The target is a DUF2218 domain-containing protein from Pseudomonadota, and the sequence used here may be just one domain of it.

Target sequence: MPAKQAQVSTTHASRYIKRLCKHFAHKVESTWDEQQGVTDFPFGRCVMQADGAQLALHCTADDDTQLERVCWVVTDHLERFSVAVEQGDALSVEWQAA

The starting binder is a helical minibinder of 92 residues: MIEKLKKELYIAIDKLQDLADEGSKDYKKIDRLMEKILNLLEKFIYEVSKVDKEKAKRGEKIAKFLEEVIANKLANEESIDKLAYLVLENLA

The target's site is helical and rich in basic side chains. One stretch supplies Arg15, Lys18, Arg19, Lys22, His23, His26 and Lys27, and another supplies His77, Arg80, Phe81, Val83, Ala84 and Val85.

Each effect reflects how a structure prediction model rates the interface, so structures and outcomes alike are computed, not measured. All mutations are in the binder. Each mutant is made from, and compared with, the working design, meaning the best design so far.

## Mutant 1: p.Asp21Leu + p.Glu77Pro

Asp21, in binder helix 1, forms salt bridges with target Lys18, Arg19 and Lys22, and Glu77, in helix 4, also pairs with Lys22. The mutant underperforms heavily in silico and is dropped. The model cannot place it reliably on the target. Lost charge pairing and a proline in a helix could both contribute.

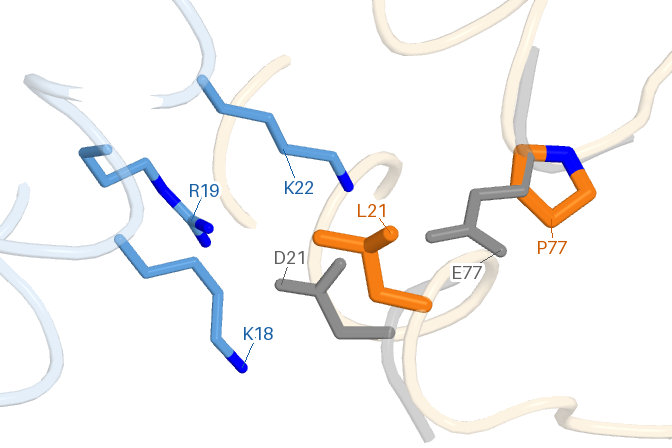
Close-up of p.Asp21Leu + p.Glu77Pro laid onto the earlier pose, with old side chains gray, new ones orange and target Lys18, Arg19 and Lys22 blue. Only one of the repeated predictions is pictured each time, with dashes for its possible hydrogen bonds; the text counts only contacts that most of the models share.

## Mutant 2: p.Lys15Glu + p.Glu42Ile

Neither Lys15 in helix 1 nor Glu42 in helix 2 touches the target consistently. The pair outperforms the starting binder in silico and is carried forward. The new residues also stay off the interface, so contacts do not explain the gain.

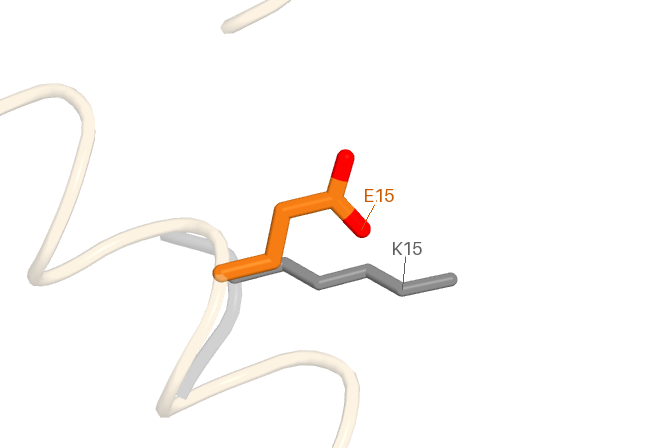
Close-up of p.Lys15Glu, with no target residue near enough to draw.

## Mutant 3: p.Asp14Ser

Asp14, in helix 1, forms salt bridges with target Arg15 and Arg19, makes a backbone hydrogen bond with Arg19 and rests against Ala84. Serine underperforms in silico, so aspartate stays. Ser14 manages only a hydrogen bond to Arg15, which suggests that a neutral hydroxyl cannot replace a carboxylate beside these arginines.

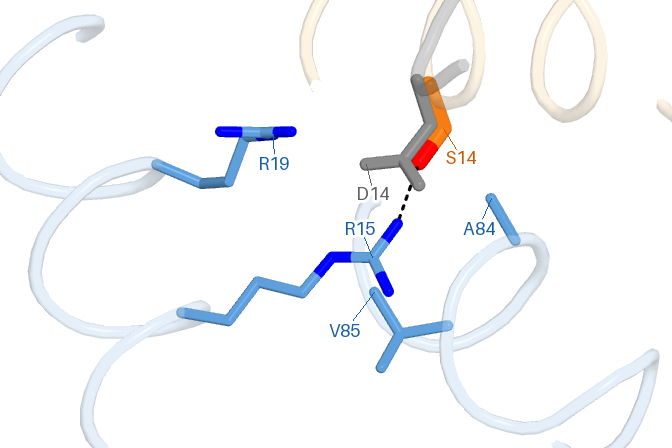
Close-up of p.Asp14Ser with target Arg15, Arg19, Ala84 and Val85.

## Mutant 4: p.Leu33Val + p.Lys61Glu + p.Leu66Ile

Leu33 lies in helix 2, and Lys61 and Leu66 in helix 3, all without lasting target contact. The mutant outperforms in silico and becomes the working design. The replacements make no lasting contact either. Elsewhere, binder Leu88 and Glu89 gain packing against target His23, while binder Asp14 loses its backbone hydrogen bond with Arg19 and Ala92 its packing against Arg80. The helices may settle differently, but no single mutation can be credited.

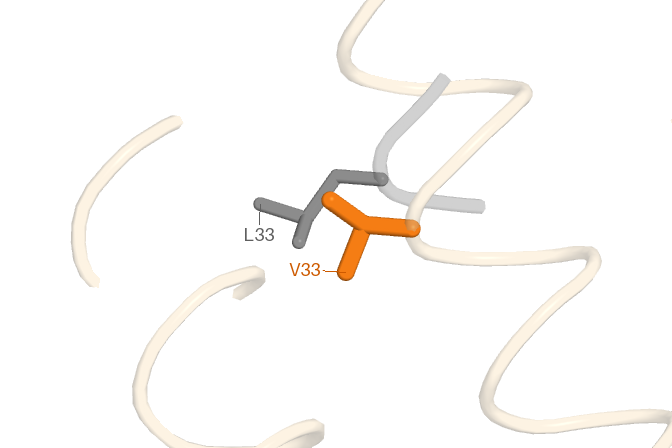
Close-up of p.Leu33Val, with no target residue in drawing range.

## Mutant 5: p.Ser79Ile

Ser79, in helix 4, has no regular partner on the target. Isoleucine outperforms it in silico and is kept. Ile79 has no partner either, but binder Lys82 now meets target His26, and Asp14 regains its backbone hydrogen bond. Binder Glu77 loses its salt bridge to Lys22, and Asp81 its packing against His26. The benefit is probably indirect, perhaps through the seating of helix 4.

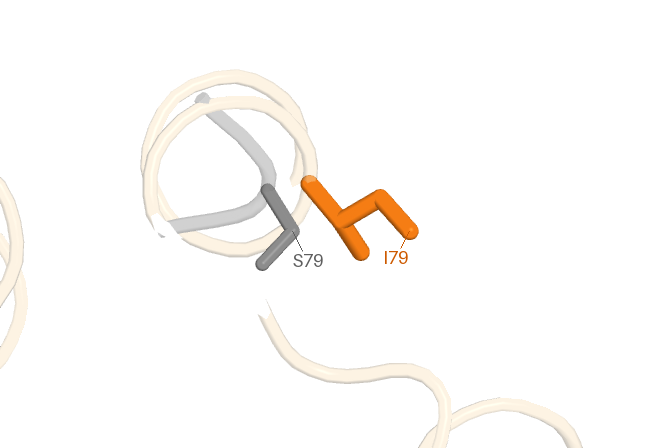
Close-up of p.Ser79Ile, with no target residue close enough to show.

## Mutant 6: p.Asp21Leu + p.Asp81Asn

Asp21 pairs with target Lys18, Arg19 and Lys22. Asp81, in helix 4, lies against target Lys22 and hydrogen-bonds to His26. In silico, the mutant underperforms by a wide margin and is discarded. No dependable pose emerges. Removing negative charge on both helices near Lys22 is a plausible cause, though the mutations are not separated here.

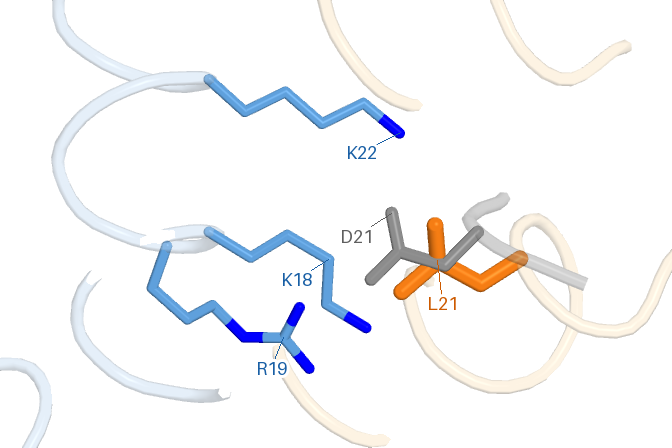
Close-up of p.Asp21Leu laid onto the earlier pose, with target Lys18, Arg19 and Lys22.

## Mutant 7: p.Asp21Thr + p.Tyr85Ala

Asp21 faces the same basic cluster, while Tyr85, in helix 4, lies across target His23, His26 and Lys27. This combination greatly underperforms in silico and is not kept. Its placement on the target is uncertain. Threonine lacks the charge and alanine lacks the ring, and either loss could matter.

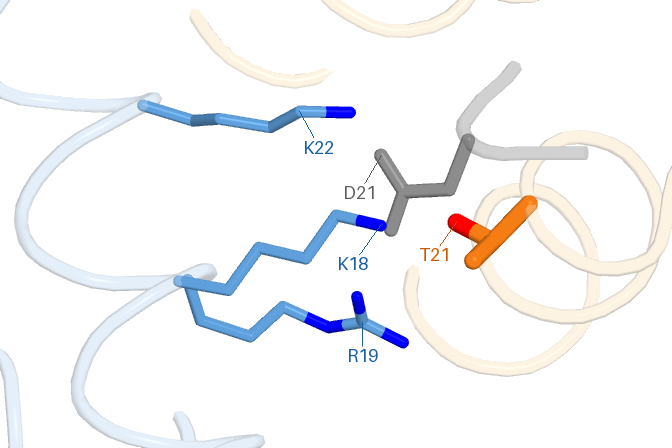
Close-up of p.Asp21Thr with target Lys18, Arg19 and Lys22.

## Mutant 8: p.Ala75Pro

Ala75 sits in the loop before helix 4, without sustained target contact. Proline underperforms in silico, leaving the working design unchanged. Pro75 stays off the target, and binder Glu77 regains its salt bridge to Lys22. However, binder Lys82 leaves His26 and Asp14 loses its backbone hydrogen bond. This partly reverses the changes seen with p.Ser79Ile, possibly because a stiffer loop repositions helix 4.

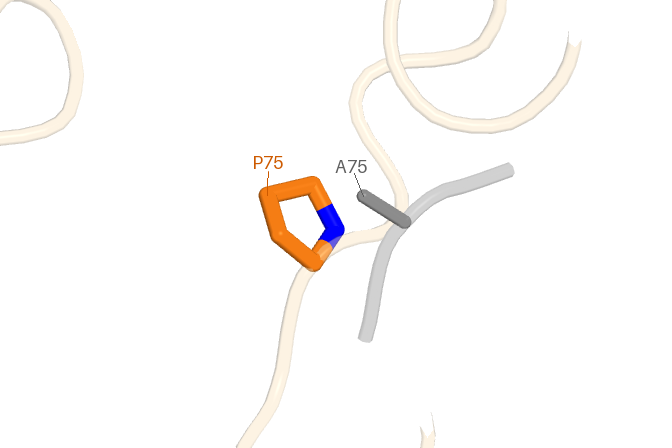
Close-up of p.Ala75Pro, with no target residue near enough to draw.

## Mutant 9: p.Leu88Phe

Leu88, in helix 4, touches target His23 and Phe81 and makes a backbone hydrogen bond with Arg80. Phenylalanine outperforms leucine in silico and joins the working design. Phe88 keeps those contacts and adds packing against target His77 and Arg80. The larger, flat ring probably fills this largely aromatic patch more completely.

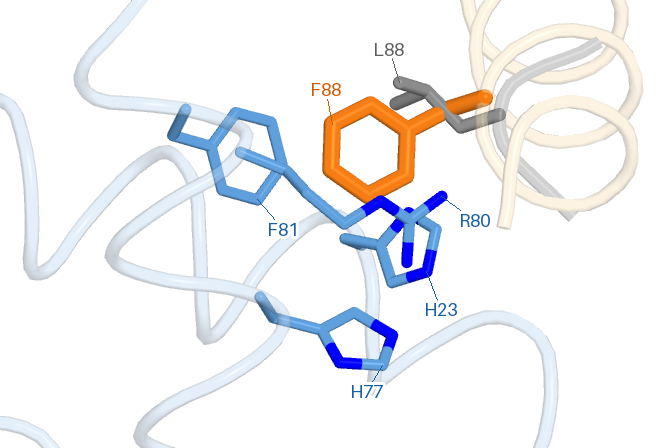
Close-up of p.Leu88Phe with target His23, His77, Arg80 and Phe81.

## Mutant 10: p.Asp14Phe + p.Lys82Met

Asp14 pairs with target Arg15 and Arg19, and Lys82, in helix 4, leans on target His26. The mutant underperforms sharply in silico and is set aside. Phe14 touches target Arg19, Phe81, Ala84 and Val85 but forms no salt bridge, while Met82 still reaches His26. Binder Tyr10 loses its packing against Val83, and Asp21 its packing against Lys18. Together with p.Asp14Ser, this suggests that position 14 needs charge more than bulk, although methionine may share the blame.

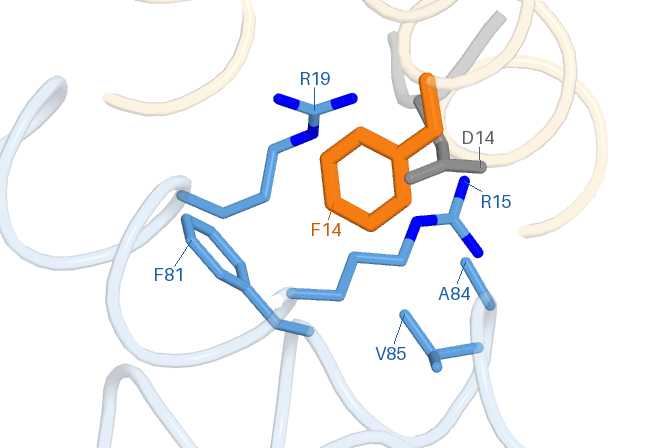
Close-up of p.Asp14Phe with target Arg15, Arg19, Phe81, Ala84 and Val85.

## Mutant 11: p.Asp81Met

Asp81 touches target Lys22 and hydrogen-bonds to His26. This single mutation underperforms severely in silico, so aspartate remains. Met81 finds no stable contact and the binder shifts. Its Tyr10 loses the hydrogen bond to target Arg80 seen in the working design, and its Lys82 leaves His26. A short, acidic hydrogen-bond acceptor here appears to help fix the pose.

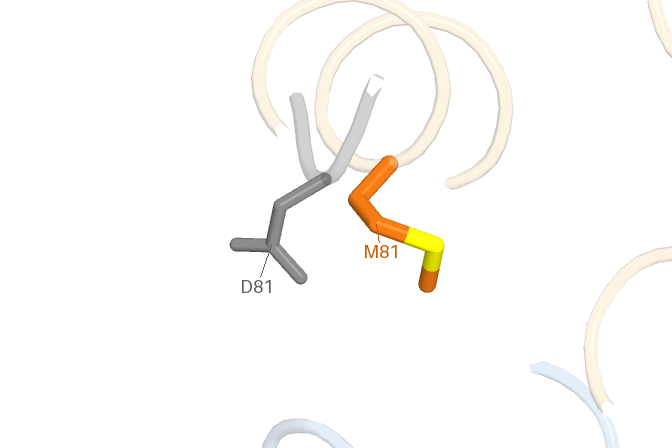
Close-up of p.Asp81Met with the old binder laid onto the new pose and no target residue in drawing range.

## Mutant 12: p.Tyr85Trp

Tyr85 covers target His23, His26 and Lys27. Tryptophan performs about on a par with it in silico, and the working design keeps tyrosine. Trp85 covers the same residues and adds a hydrogen bond to the backbone of His23. The surface seems to accept a larger ring without rewarding it.

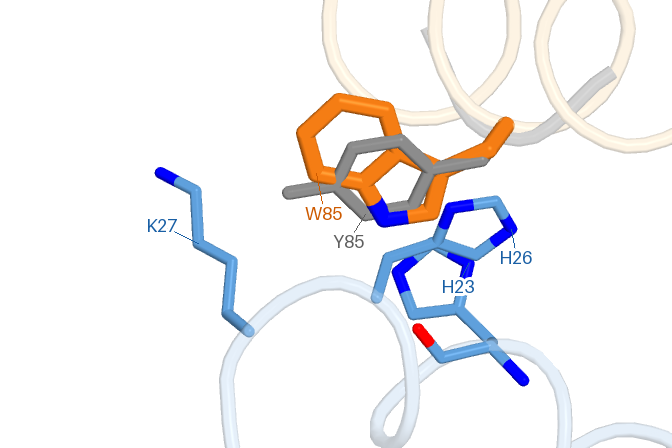
Close-up of p.Tyr85Trp with target His23, His26 and Lys27.

## Mutant 13: p.Lys57Arg + p.Asp81Tyr

Lys57, in helix 3, has no consistent target contact, whereas Asp81 engages target Lys22 and His26. The pair underperforms greatly in silico and is dropped. Arg57 stays off the interface. Tyr81 still touches Lys22 but hydrogen-bonds to Arg19 instead of His26. Binder Glu77 takes over the Lys22 salt bridge from Asp21, and Tyr10 loses its hydrogen bond to target Arg80 and its packing against Val83. As with methionine, a bulky neutral residue at 81 is the likelier cause.

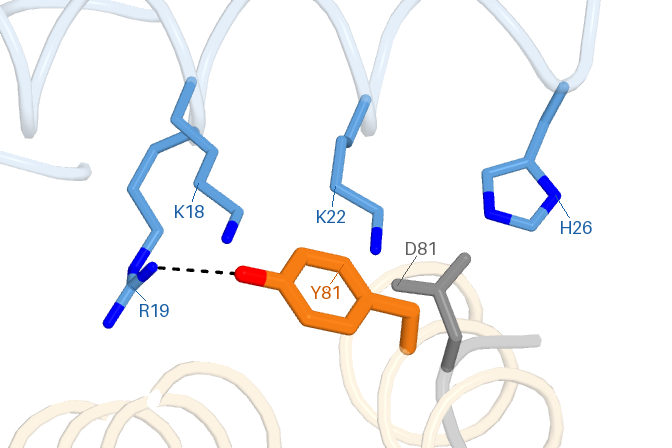
Close-up of p.Asp81Tyr with target Lys18, Arg19, Lys22 and His26.

## Mutant 14: p.Lys82Leu + p.Tyr85Asn + p.Phe88Ile

Along helix 4, Lys82 meets target His26, Tyr85 covers His23, His26 and Lys27, and Phe88 sits among His23, His77, Arg80 and Phe81. In silico the mutant underperforms by a large margin, and none of it is kept. Leu82 only grazes His26. Asn85 hydrogen-bonds to His23 and touches His26 but misses Lys27, and Ile88 loses the packing against His77 and Arg80. Thinner packing along the helix probably accounts for the drop.

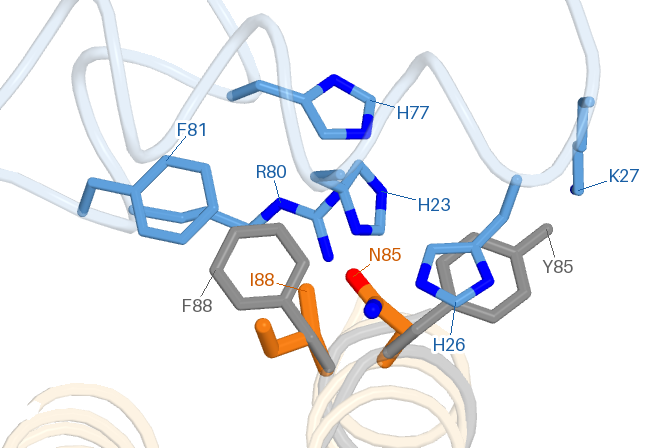
Close-up of p.Tyr85Asn + p.Phe88Ile with target His23, His26, Lys27, His77, Arg80 and Phe81.

## Mutant 15: p.Tyr10Arg + p.Asp81Trp + p.Phe88Glu

Tyr10, in helix 1, hydrogen-bonds to target Arg80 and lies against it and Val83. Asp81 engages Lys22 and His26, and Phe88 occupies the aromatic patch. The mutant underperforms heavily in silico and is discarded. The model finds no trustworthy arrangement of the complex. An arginine facing Arg80, bulk at 81 and a charge in the aromatic patch could each be responsible.

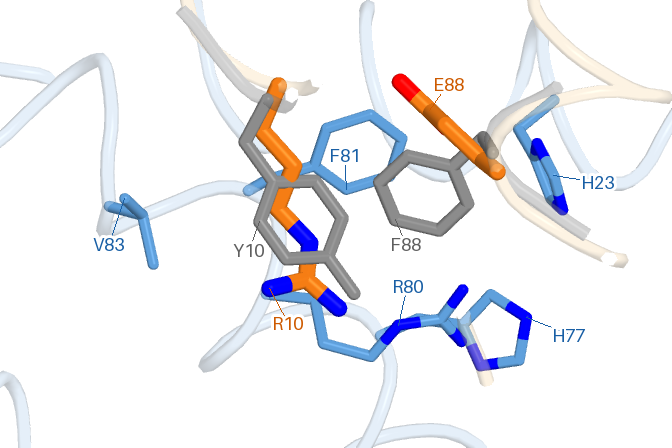
Close-up of p.Tyr10Arg + p.Phe88Glu laid onto the earlier pose, with target His23, His77, Arg80, Phe81 and Val83.

## Mutant 16: p.Leu74Lys + p.Phe88Leu + p.Ala92Ser

Loop residue Leu74 has no lasting target contact, Phe88 fills the aromatic patch, and the terminal Ala92 just brushes target Arg80. The mutant underperforms the working design in silico and is not adopted. Lys74 stays off the target, and Ser92 gains a hydrogen bond to Arg80 while binder Tyr10 loses its own. Leu88 gives up the packing against His77 and Arg80, so undoing p.Leu88Phe is the simplest explanation.

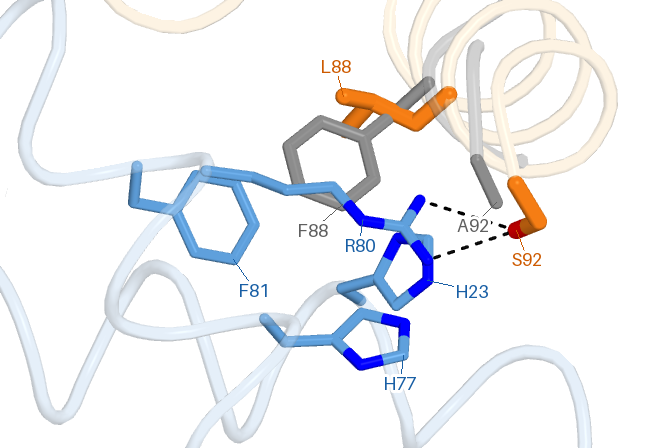
Close-up of p.Phe88Leu + p.Ala92Ser with target His23, His77, Arg80 and Phe81.

## Mutant 17: p.Val69Ile + p.Tyr85Phe

Val69, in helix 3, has no regular target partner, and Tyr85 lies on target His23, His26 and Lys27. Together the mutations underperform sharply in silico and are dropped. Ile69 remains off the interface and Phe85 keeps tyrosine's partners, so their own contacts do not explain the result. Elsewhere, binder Phe88 loses target His23 and His77, and Tyr10 its hydrogen bond to Arg80, while Glu77 gains Lys22 and Ala92 gains Arg80. Either the missing hydroxyl or the extra bulk at 69 might unsettle helix 4.

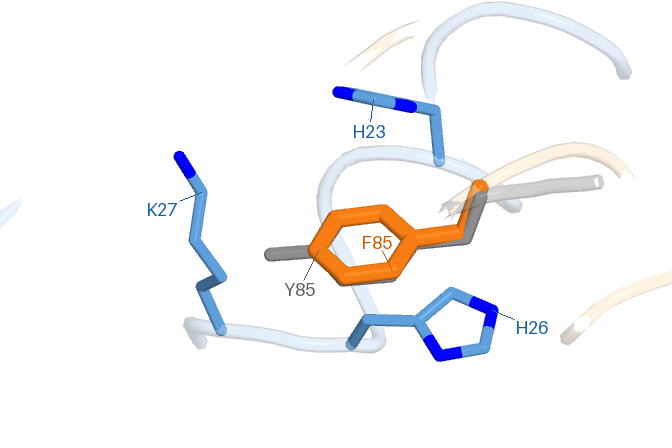
Close-up of p.Tyr85Phe with target His23, His26 and Lys27.

## Mutant 18: p.Asp21Ile

Asp21 rests against target Lys18 and forms salt bridges with Lys18, Arg19 and Lys22. Isoleucine underperforms severely in silico, so aspartate stays. Ile21 touches Lys18 and Lys22 but cannot pair with their charges. Position 21 changes alone here, which supports the inference that losing its carboxylate also hurts the leucine and threonine mutants.

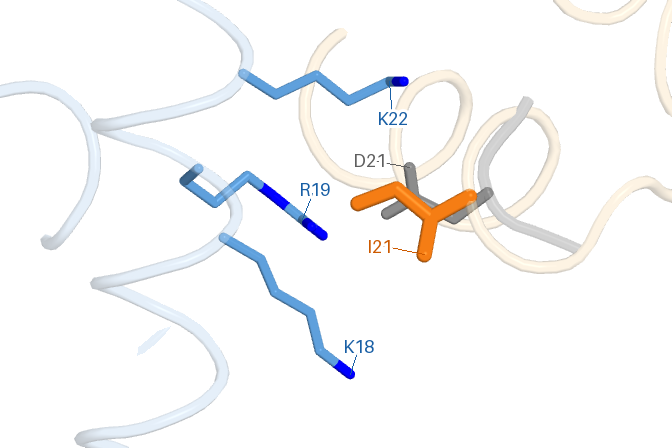
Close-up of p.Asp21Ile with target Lys18, Arg19 and Lys22.

## The final design

The best design overall is mutant 9: MIEKLKKELYIAIDELQDLADEGSKDYKKIDRVMEKILNLLIKFIYEVSKVDKEKAKRGEEIAKFIEEVIANKLANEEIIDKLAYLVFENLA

It carries p.Lys15Glu + p.Leu33Val + p.Glu42Ile + p.Lys61Glu + p.Leu66Ile + p.Ser79Ile + p.Leu88Phe. It far outperforms the starting binder in silico, and its interface is predicted with confidence. Of the new residues, only Phe88 contacts the target consistently.

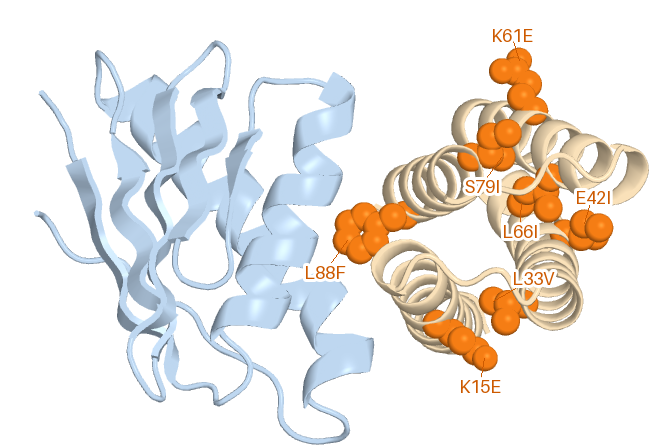
The whole final complex, with the target pale blue, the binder pale orange and side chains that differ from the start as orange spheres.

## What this target wants from a binder

The predictions favor an acidic face on binder helix 1, with Asp14 and Asp21 pairing with the target's Arg15, Lys18, Arg19 and Lys22 cluster. Binder Gln17 and Asp18 join that network, and Lys7, Tyr10 and Ile11 cover target Val83 and Ala84, though none of these is tested alone.

On helix 4, they favor a short acid at 81 beside target Lys22 and His26, and phenylalanine at 88 among His23, His77, Arg80 and Phe81. At 85, tyrosine and tryptophan do about equally well, suggesting a ring with a polar group, although the alternatives appear only alongside other mutations. Changes outside the interface can also help, for reasons the contacts leave unclear.

The predictions argue against neutral replacements for Asp14, Asp21 or Asp81, even ones that add packing. They also disfavor designs that give up the rings at 85 and 88, or that put proline at 75.